# Mutating a nanobody against a VOC family protein

The target is a VOC family protein from Actinomycetes: MMTVSVRYIVDDARVAAAFYRDHLGFRVRMEAGAGFAMLDRDDLRLLLNAPGAGGAGQGDGRRPPEPGGWNRIQLEVDDVAAARARLAEAGVELRSPVLHGNAGSQVLVADPSGNLVELFERATT

The starting nanobody, numbered sequentially along its chain, is: DVQLVESGGGLVQPGGSLRLSCAASGRTSSIILSGWFRQAPGKAREFVVAIFGDVFVFDAVSLEGRFTISRDNAKNTVYLQINSLRPEDTAVYYCASVTNEEVIRFDEPSSYDYWGQGTLVTVSS

Computed backbone of the complex, before any changes:
């Protein structure tokens, strides 16, 4: 069985792990202080890595890696509007309204370090 | 119930290399994480390296990448390759495993529920 992993650079792995566990349904599997956490949700493995932590926390030899950018994981949900409302009430930073397209509807939210997560509801067939 | 047996220790020259083996028996399919620790005379047991699955490696930064872990699943055996040996590497080396589903702190001995009896590595001065 093959597992796909995505690594997010985060400011503090403990804070970020709590965010993903509490709001996005991830389960924490491993952790090492503020430097690293490994979480899973379904068949996605999410690696949360602080700059400077371990080999993966090294930059290009001149600057450390940074969080942010537009690349994001996509999490499918049954009702993206309801998910958005729940996350807004919980104080999660929203980065878009509900956006509608042919394949479905999406919302962007931010984690505590400014990384994006996309919530996606498939169009009814 | 997992049993772990280390082998491959011995006397080596500074700058040399050594490969330790940790053979696992019993309920080996329950092992989630395999790791190596070491204990020098008069010191606390110290984390060296661990492997989750076949590919995720966690190592002690202070050891400067001189310690490499690998696994042979067909033999239920984990290896520790020790390179560029120094007198301060003299210690009893222990393999350990994690089989429980709790959040794993891979560098803490208390997270490991099975331990081998150890194998002595002596680096001549």
């Amino acid at each position: 069985m093959m597992t796909v992993s995505v690594r997010y650079i985060v400011d503090d792995a403990r804070v970020a792990a709590a965010f993903y566990r509490d709001h996005l349904g991830f389960r924490v599997r491993m952790e090492a202080g503020a430097g690293f956490a490994m979480l899973d949700r379904d068949d996605l493995r999410l690696l949360l890595n602080a700059p400077g932590a371990g080999g993966a926390g090294q930059g290009d030899g001149r600057r450390p890696p940074e969080p942010g950018g537009w690349n994001r994981i996509q999490l499918e949900v049954d009702d993206v509007a309801a998910a958005r409302a729940r996350l807004a009430e919980a104080g999660v930073e929203l980065r878009s309204p509900v956006l509608h397209g042919n394949a479905g509807s999406q919302v962007l939210v931010a984690d505590p370090s400014g990384n994006l997560v996309e919530l996606f509801e498939r169009a009814t067939t | 119930d997992v049993q772990l047996v280390e082998s491959g220790g011995g006397l080596v020259q500074p700058g040399g290399s050594l490969r330790l083996s940790c053979a696992a028996s019993g309920r080996t399919s329950s092992i989630i994480l395999s790791g190596w620790f070491r204990q020098a005379p008069g010191k606390a047991r110290e984390f060296v390296v661990a492997i989750f699955g076949d590919v995720f490696v966690f190592d002690a930064v202070s050891l400067e990448g001189r310690f490499t872990i690998s696994r042979d699943n067909a033999k239920n055996t984990v290896y520790l390759q020790i390179n560029s040996l120094r007198p301060e590497d003299t210690a009893v080396y222990y393999c350990a495993s994690v089989t429980n589903e709790e959040v794993i702190r891979f560098d803490e001995p208390s997270s490991y529920d099975y331990w081998g009896q150890g194998t002595l590595v002596t680096v001549s001065s």

Every structure and binding outcome described here is a computed prediction, and none has been measured.

## CDR3 and the target strand

Does F52G+E102N+I104P, spanning CDR2 and CDR3, make the starting nanobody stickier to the target?

Result: No, it is predicted to be less sticky, and we keep the starting design. There, the binder's F52 rests on target M30 and M38, E102 grazes target R29, and I104 hydrogen-bonds backbone to backbone with target R29 and E31. The mutant has no reliable docked structure. Glycine removes a ring and proline removes a backbone NH, so either could hurt, but we cannot separate the three mutations.

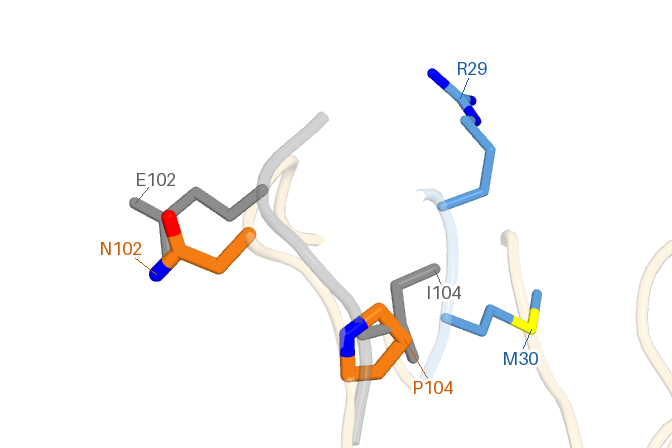
I104P and E102N near target R29 and M30, with old side chains gray, new ones orange and target residues blue. Only one of the repeated predictions is pictured each time, with dashes for its possible hydrogen bonds; the description keeps to bonds found in a majority of the models.

What is the impact of F106R, in CDR3, on binding strength?

Result: Predicted binding strength increases, and this mutant becomes the current lead. The phenylalanine lay against target A32 and F36. The arginine lies against M30 and A32 and gains a backbone hydrogen bond with target E31, while the binder's R105 stops packing against E31. R106 makes no salt bridge, so the benefit may come from how the loop's backbone meets the target strand.

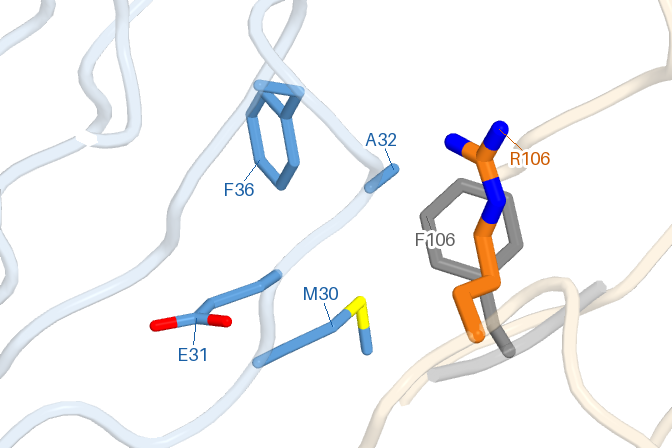
F106R with target M30, E31, A32 and F36.

## CDR1 and the CDR2 rings

Say we engineer I32V+F52Y+F58Y into the current lead. Gain, loss, or no real change?

Result: A large predicted loss. In the lead, I32 of CDR1 brushes target R29, while the CDR2 rings F52 and F58 share target M30 and M38, with F58 also reaching F36. The mutant trims one side chain and adds a hydroxyl to each ring. It cannot be placed on the target with confidence, and no single mutation can be blamed.

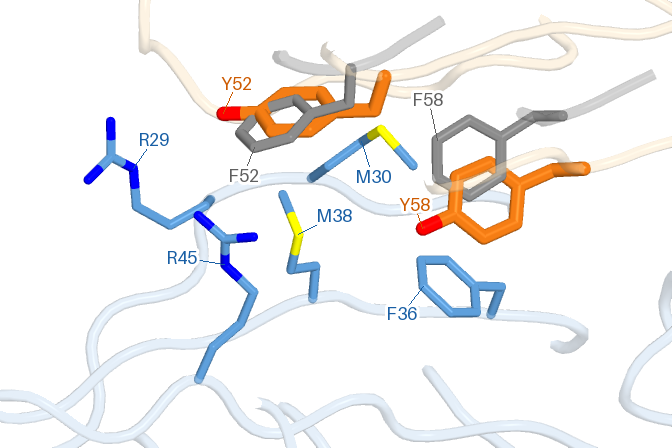
F58Y and F52Y with target R29, M30, F36, M38 and R45.

If the current lead acquires I32D, which way does binding move?

Result: Sharply downward, by prediction. The binder's isoleucine only skims target R29, and an aspartate might be expected to pair with that arginine. Yet no dependable complex emerges. So light a contact does not explain so large a fall, and a nearby opposite charge is evidently not enough in this design.

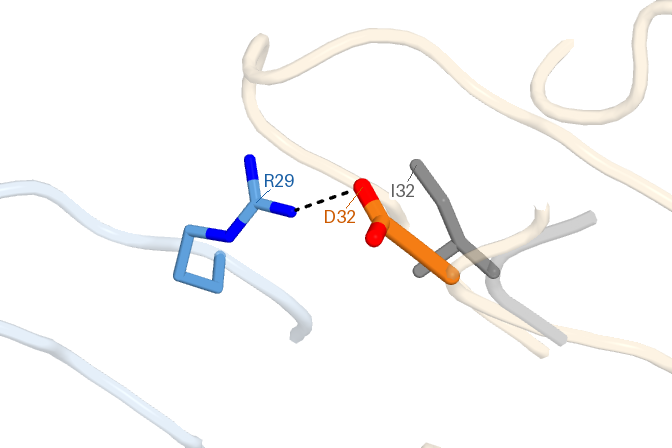
I32D beside target R29.

How would you summarise the binding consequence of F52N+F58Y+R105Y?

Result: Greatly reduced binding is predicted, with no trustworthy placement on the target. The binder trades F52 for a small polar amide, alters the F58 ring next to target M30, and gives up the charge behind R105's salt bridge with target E31. Any of these could contribute.

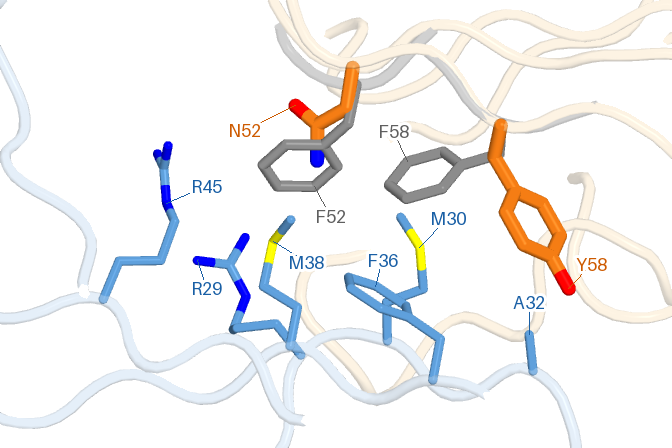
F58Y and F52N, with the mutant laid onto the earlier design's position, near target R29, M30, F36 and M38.

Does F58Y alone confer improved recognition of the target?

Result: No, predicted recognition worsens greatly. The binder's F58 sits among target M30, F36 and M38, and with tyrosine the docking becomes uncertain. The only addition is a hydroxyl, which needs room and a polar partner or water. Perhaps this lead holds the ring in a way that provides neither.

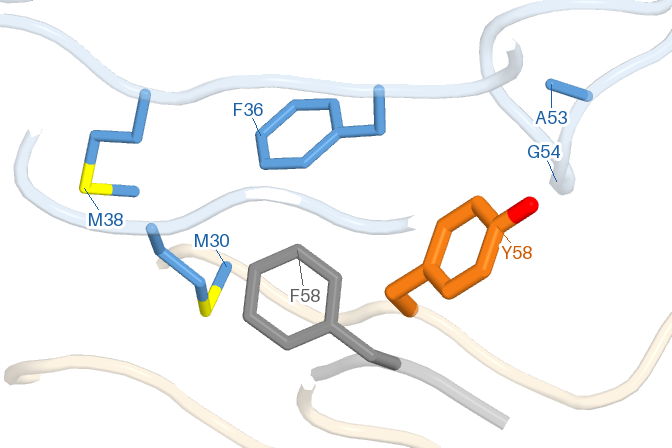
F58Y with target M30, F36, M38, A53 and G54.

Does F58Y+D107Y make the binder stickier?

Result: No, it is predicted to be far less sticky. D107, in CDR3, has no lasting contact with the target, and no credible complex shows what a tyrosine does in its place. The added ring does not make up for F58Y in this lead.

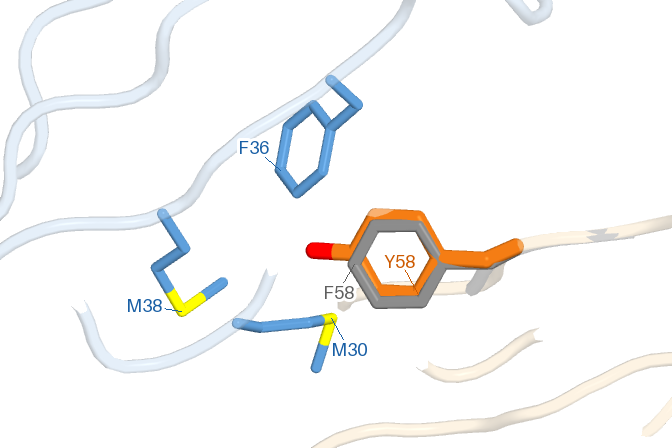
F58Y, with the mutant laid onto the earlier design's position, near target M30, F36 and M38.

What impact does F58W have on binding strength?

Result: Predicted binding strength decreases steeply, and the binder finds no well-defined seat. Tryptophan offers more nonpolar surface than phenylalanine, but that helps only if it fits. Its double ring may be too bulky for the space by target M30, F36 and M38.

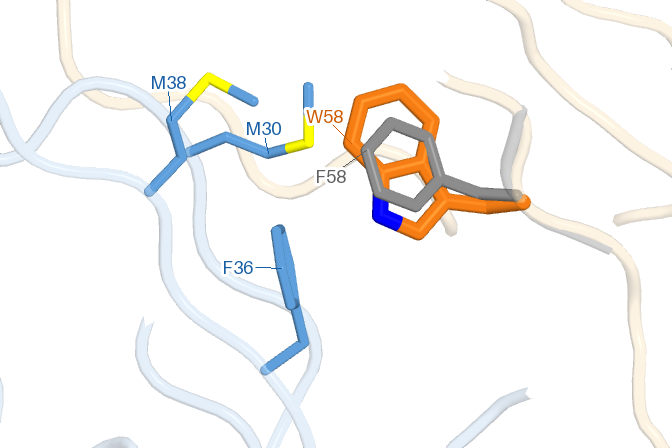
F58W, with the mutant laid onto the earlier design's position, near target M30, F36 and M38.

## CDR3 alongside CDR2

Say we introduce D107Y by itself. Gain, loss, or no real change?

Result: A large loss is predicted. The binder's aspartate has no persistent partner on the target, yet replacing it leaves the complex unresolved. The contacts do not account for this. One possibility is that position 107 influences the shape of CDR3.

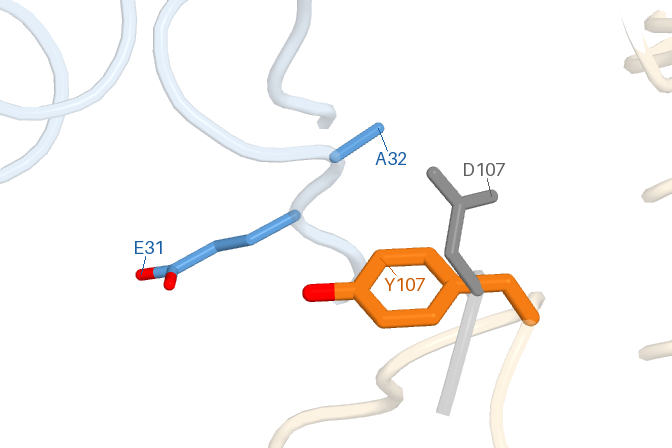
D107Y near target E31 and A32.

Suppose the current lead acquires F52D+F58W+R106Y. Which direction does binding take?

Result: Far downward, the model predicts, with no convincing arrangement of the two chains. The binder's F52, F58 and R106 all touch target M30 in the lead, and all change at once. A charge beside methionines is plausibly costly, but F58W already does comparable damage alone, so we learn little about the other two mutations.

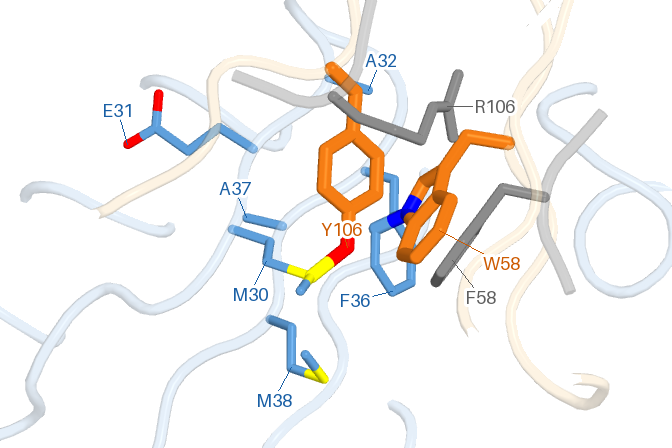
R106Y and F58W with target M30, E31, A32, F36 and M38.

What is the binding consequence of F58Y+S110V, in brief?

Result: Much reduced binding, as modelled. S110 lies further along CDR3 and keeps no regular hold on the target. As with F58Y alone, the mutant's position is uncertain, so the nonpolar valine brings no rescue and its own effect stays hidden.

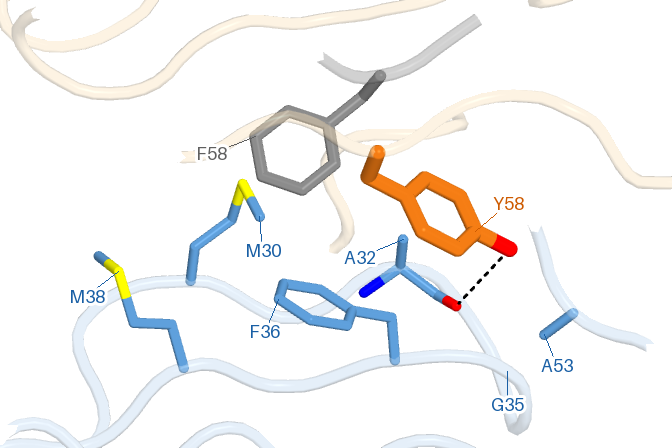
F58Y with target M30, A32, F36 and M38.

## Around target R29 and M30

Does I32Y+F52Y improve recognition of the target?

Result: No, predicted recognition is far worse. Both binder side chains grow, one at the fringe of target R29 and the other against M30 and M38. Crowding is conceivable, but without a reliable complex we cannot locate the problem or assign it to either tyrosine.

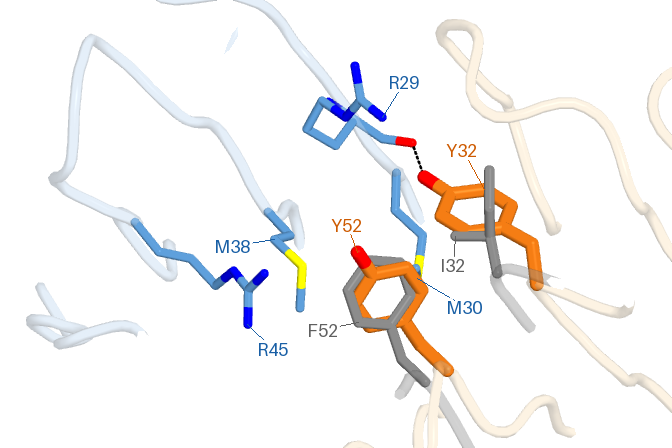
F52Y and I32Y with target R29, M30, M38 and R45.

Does F52D+F58Y make the nanobody stickier?

Result: No, it is expected to be much less sticky, and its docking is doubtful. Aspartate replaces a binder ring that covers target M30 and M38, and methionines offer little to offset burying a charge. Still, F58Y is enough to unsettle this lead, so the aspartate's share is unknown.

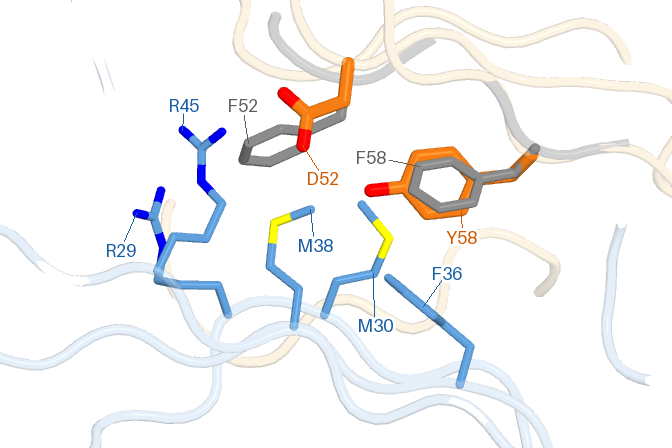
F58Y and F52D, with the mutant laid onto the earlier design's position, near target R29, M30, F36 and M38.

What is the impact of I32D+R106I+D107Y on binding strength?

Result: Predicted binding strength increases, and all three mutations pass into the current lead. The binder's D32 forms a salt bridge with target R29, which isoleucine only brushed. I106 keeps the packing on target M30 and the backbone bond to E31, though it lets go of A32. Y107 now lies against target A32 and G33. Elsewhere in the binder, F52 gains target R29, F58 gains A32, and L33 leaves M30.

Recall that I32D and D107Y each caused a large predicted loss alone. Their effects therefore depend on the surrounding sequence. R106I is never tested separately, so the credit belongs to the combination.

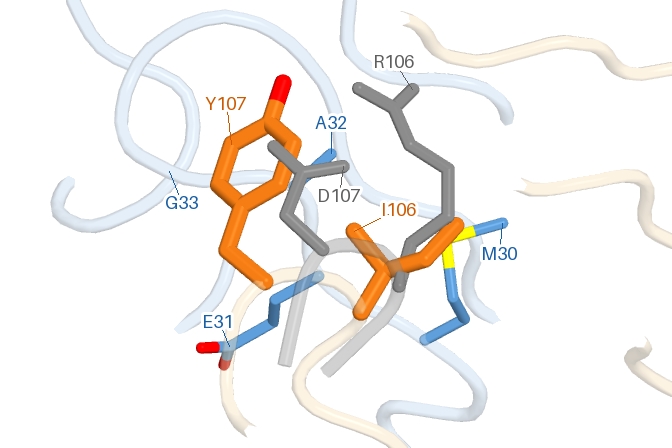
R106I and D107Y with target M30, E31, A32 and G33.

Say we now engineer in F52Y. Gain, loss, or no real change?

Result: No real change is predicted, and the lead keeps F52. The tyrosine still covers target M30 and M38 but drops the contact with R29. This suggests that the ring does the useful work and the hydroxyl adds nothing here.

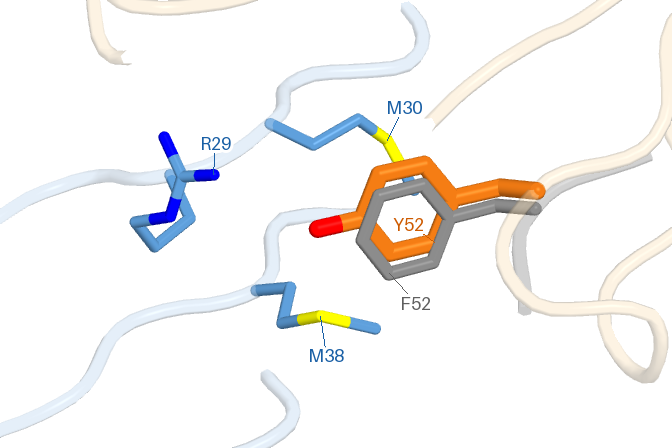
F52Y with target R29, M30 and M38.

If the current lead acquires N100S, in CDR3, where does binding go?

Result: Probably nowhere; the prediction stays flat and the lead keeps N100. The asparagine hydrogen-bonds to target R29, whereas the shorter serine hardly reaches it. That bond seems dispensable, perhaps because the binder's D32 and I104 also engage R29.

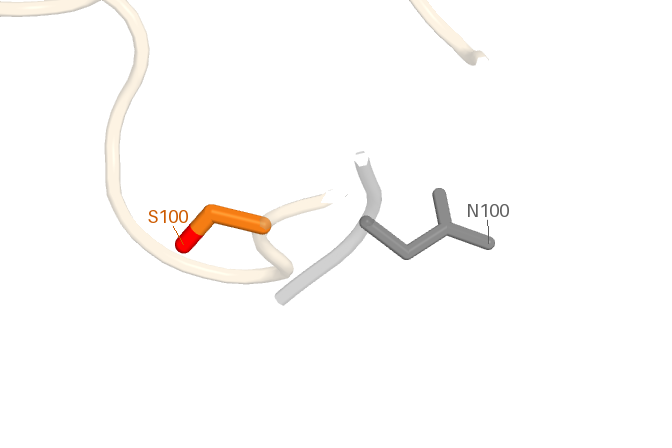
N100S, with the old binder laid onto the new one's position and no target residue close enough to be drawn.

## CDR2 and the patch at target F36 and M38

How would you sum up the binding consequence of F56M+E101K+I104L?

Result: Reduced binding is predicted, so the lead stands. In CDR2, F56 rests on target M38 and L47, and methionine gives up both for F36. In CDR3, K101 gains a hydrogen bond involving the backbone with target R29, where glutamate had no stable contact. L104 preserves isoleucine's backbone bonds and its packing on target M30. Losing the ring is a plausible cause, though placing lysine near an arginine could also cost something, and neither is tested alone.

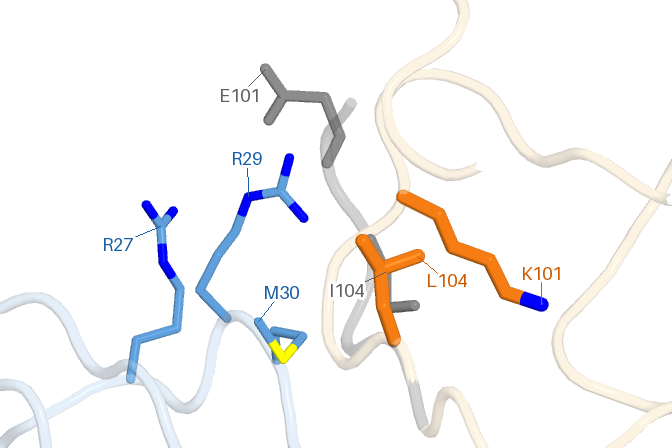
I104L and E101K with target R27, R29 and M30.

Does V55G+F58Y, both in CDR2, confer improved recognition of the target?

Result: Yes, predicted recognition improves greatly, and this mutant becomes the current lead. Binder position 55 has no sustained target contact as either valine or glycine, and Y58 touches target M30, A32 and F36 just as F58 did. The differences lie elsewhere. The binder's D54 forms a salt bridge with target R45, its framework V61 meets target G54, and its Y107 loses target G33.

Glycine permits backbone angles that valine resists, so it may let CDR2 settle differently. But V55G is never tested alone, and the lead has changed since F58Y last appeared, so we cannot say what makes tyrosine acceptable now.

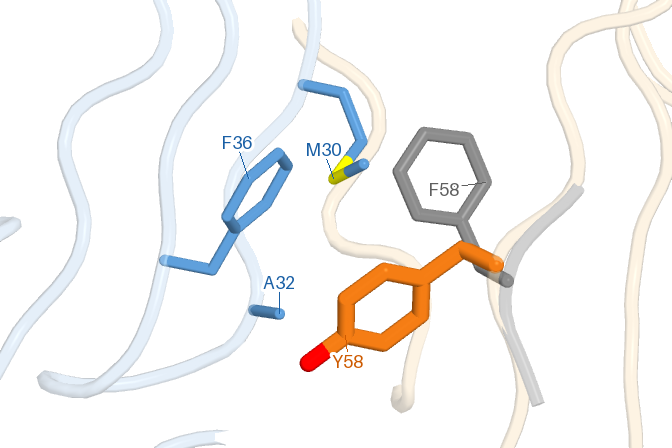
F58Y, with the old binder laid onto the new one's position, near target M30, A32 and F36.

## What this target wants

The best design overall carries I32D+V55G+F58Y+F106I+D107Y relative to the start. It is predicted to bind far better, through a confidently modelled interface.

Its sequence is: DVQLVESGGGLVQPGGSLRLSCAASGRTSSIDLSGWFRQAPGKAREFVVAIFGDGFVYDAVSLEGRFTISRDNAKNTVYLQINSLRPEDTAVYYCASVTNEEVIRIYEPSSYDYWGQGTLVTVSS

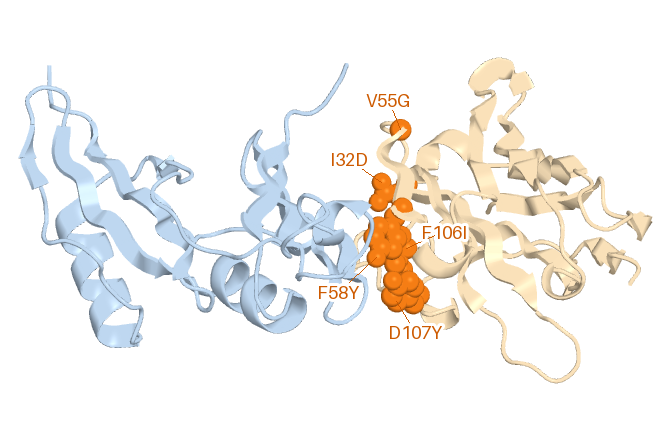
The whole final complex, with the target pale blue, the binder pale orange and side chains that differ from the start as orange spheres.

The predictions favor a CDR3 that runs along the target strand, with backbone hydrogen bonds from I104 to target R29 and E31 and from I106 to E31. Leucine keeps those bonds at binder position 104, while proline is a chemical risk. At 106, the non-aromatic arginine and isoleucine both support the bond to E31. On either side, the binder's V103 packs against target V28 and E31, and Y107 against A32.

They also favor nonpolar cover for target M30 and its neighbours. The binder's F52, Y58, I104 and I106 converge on M30, and F56 covers target F36, M38 and L47. Position 52 takes phenylalanine or tyrosine, while every mutant with a small or charged residue there fares worse, always alongside other mutations. Tryptophan at 58 and the loss of the ring at 56 likewise appear only in weaker predicted binders.

Around this core, the preferred design pairs binder aspartates with target arginines, D32 with R29 and D54 with R45, and has glycine at 55. The predictions argue against transplanting such features one at a time: I32D, D107Y and F58Y each sharply lower predicted binding alone on an earlier lead, yet all three belong to the best design.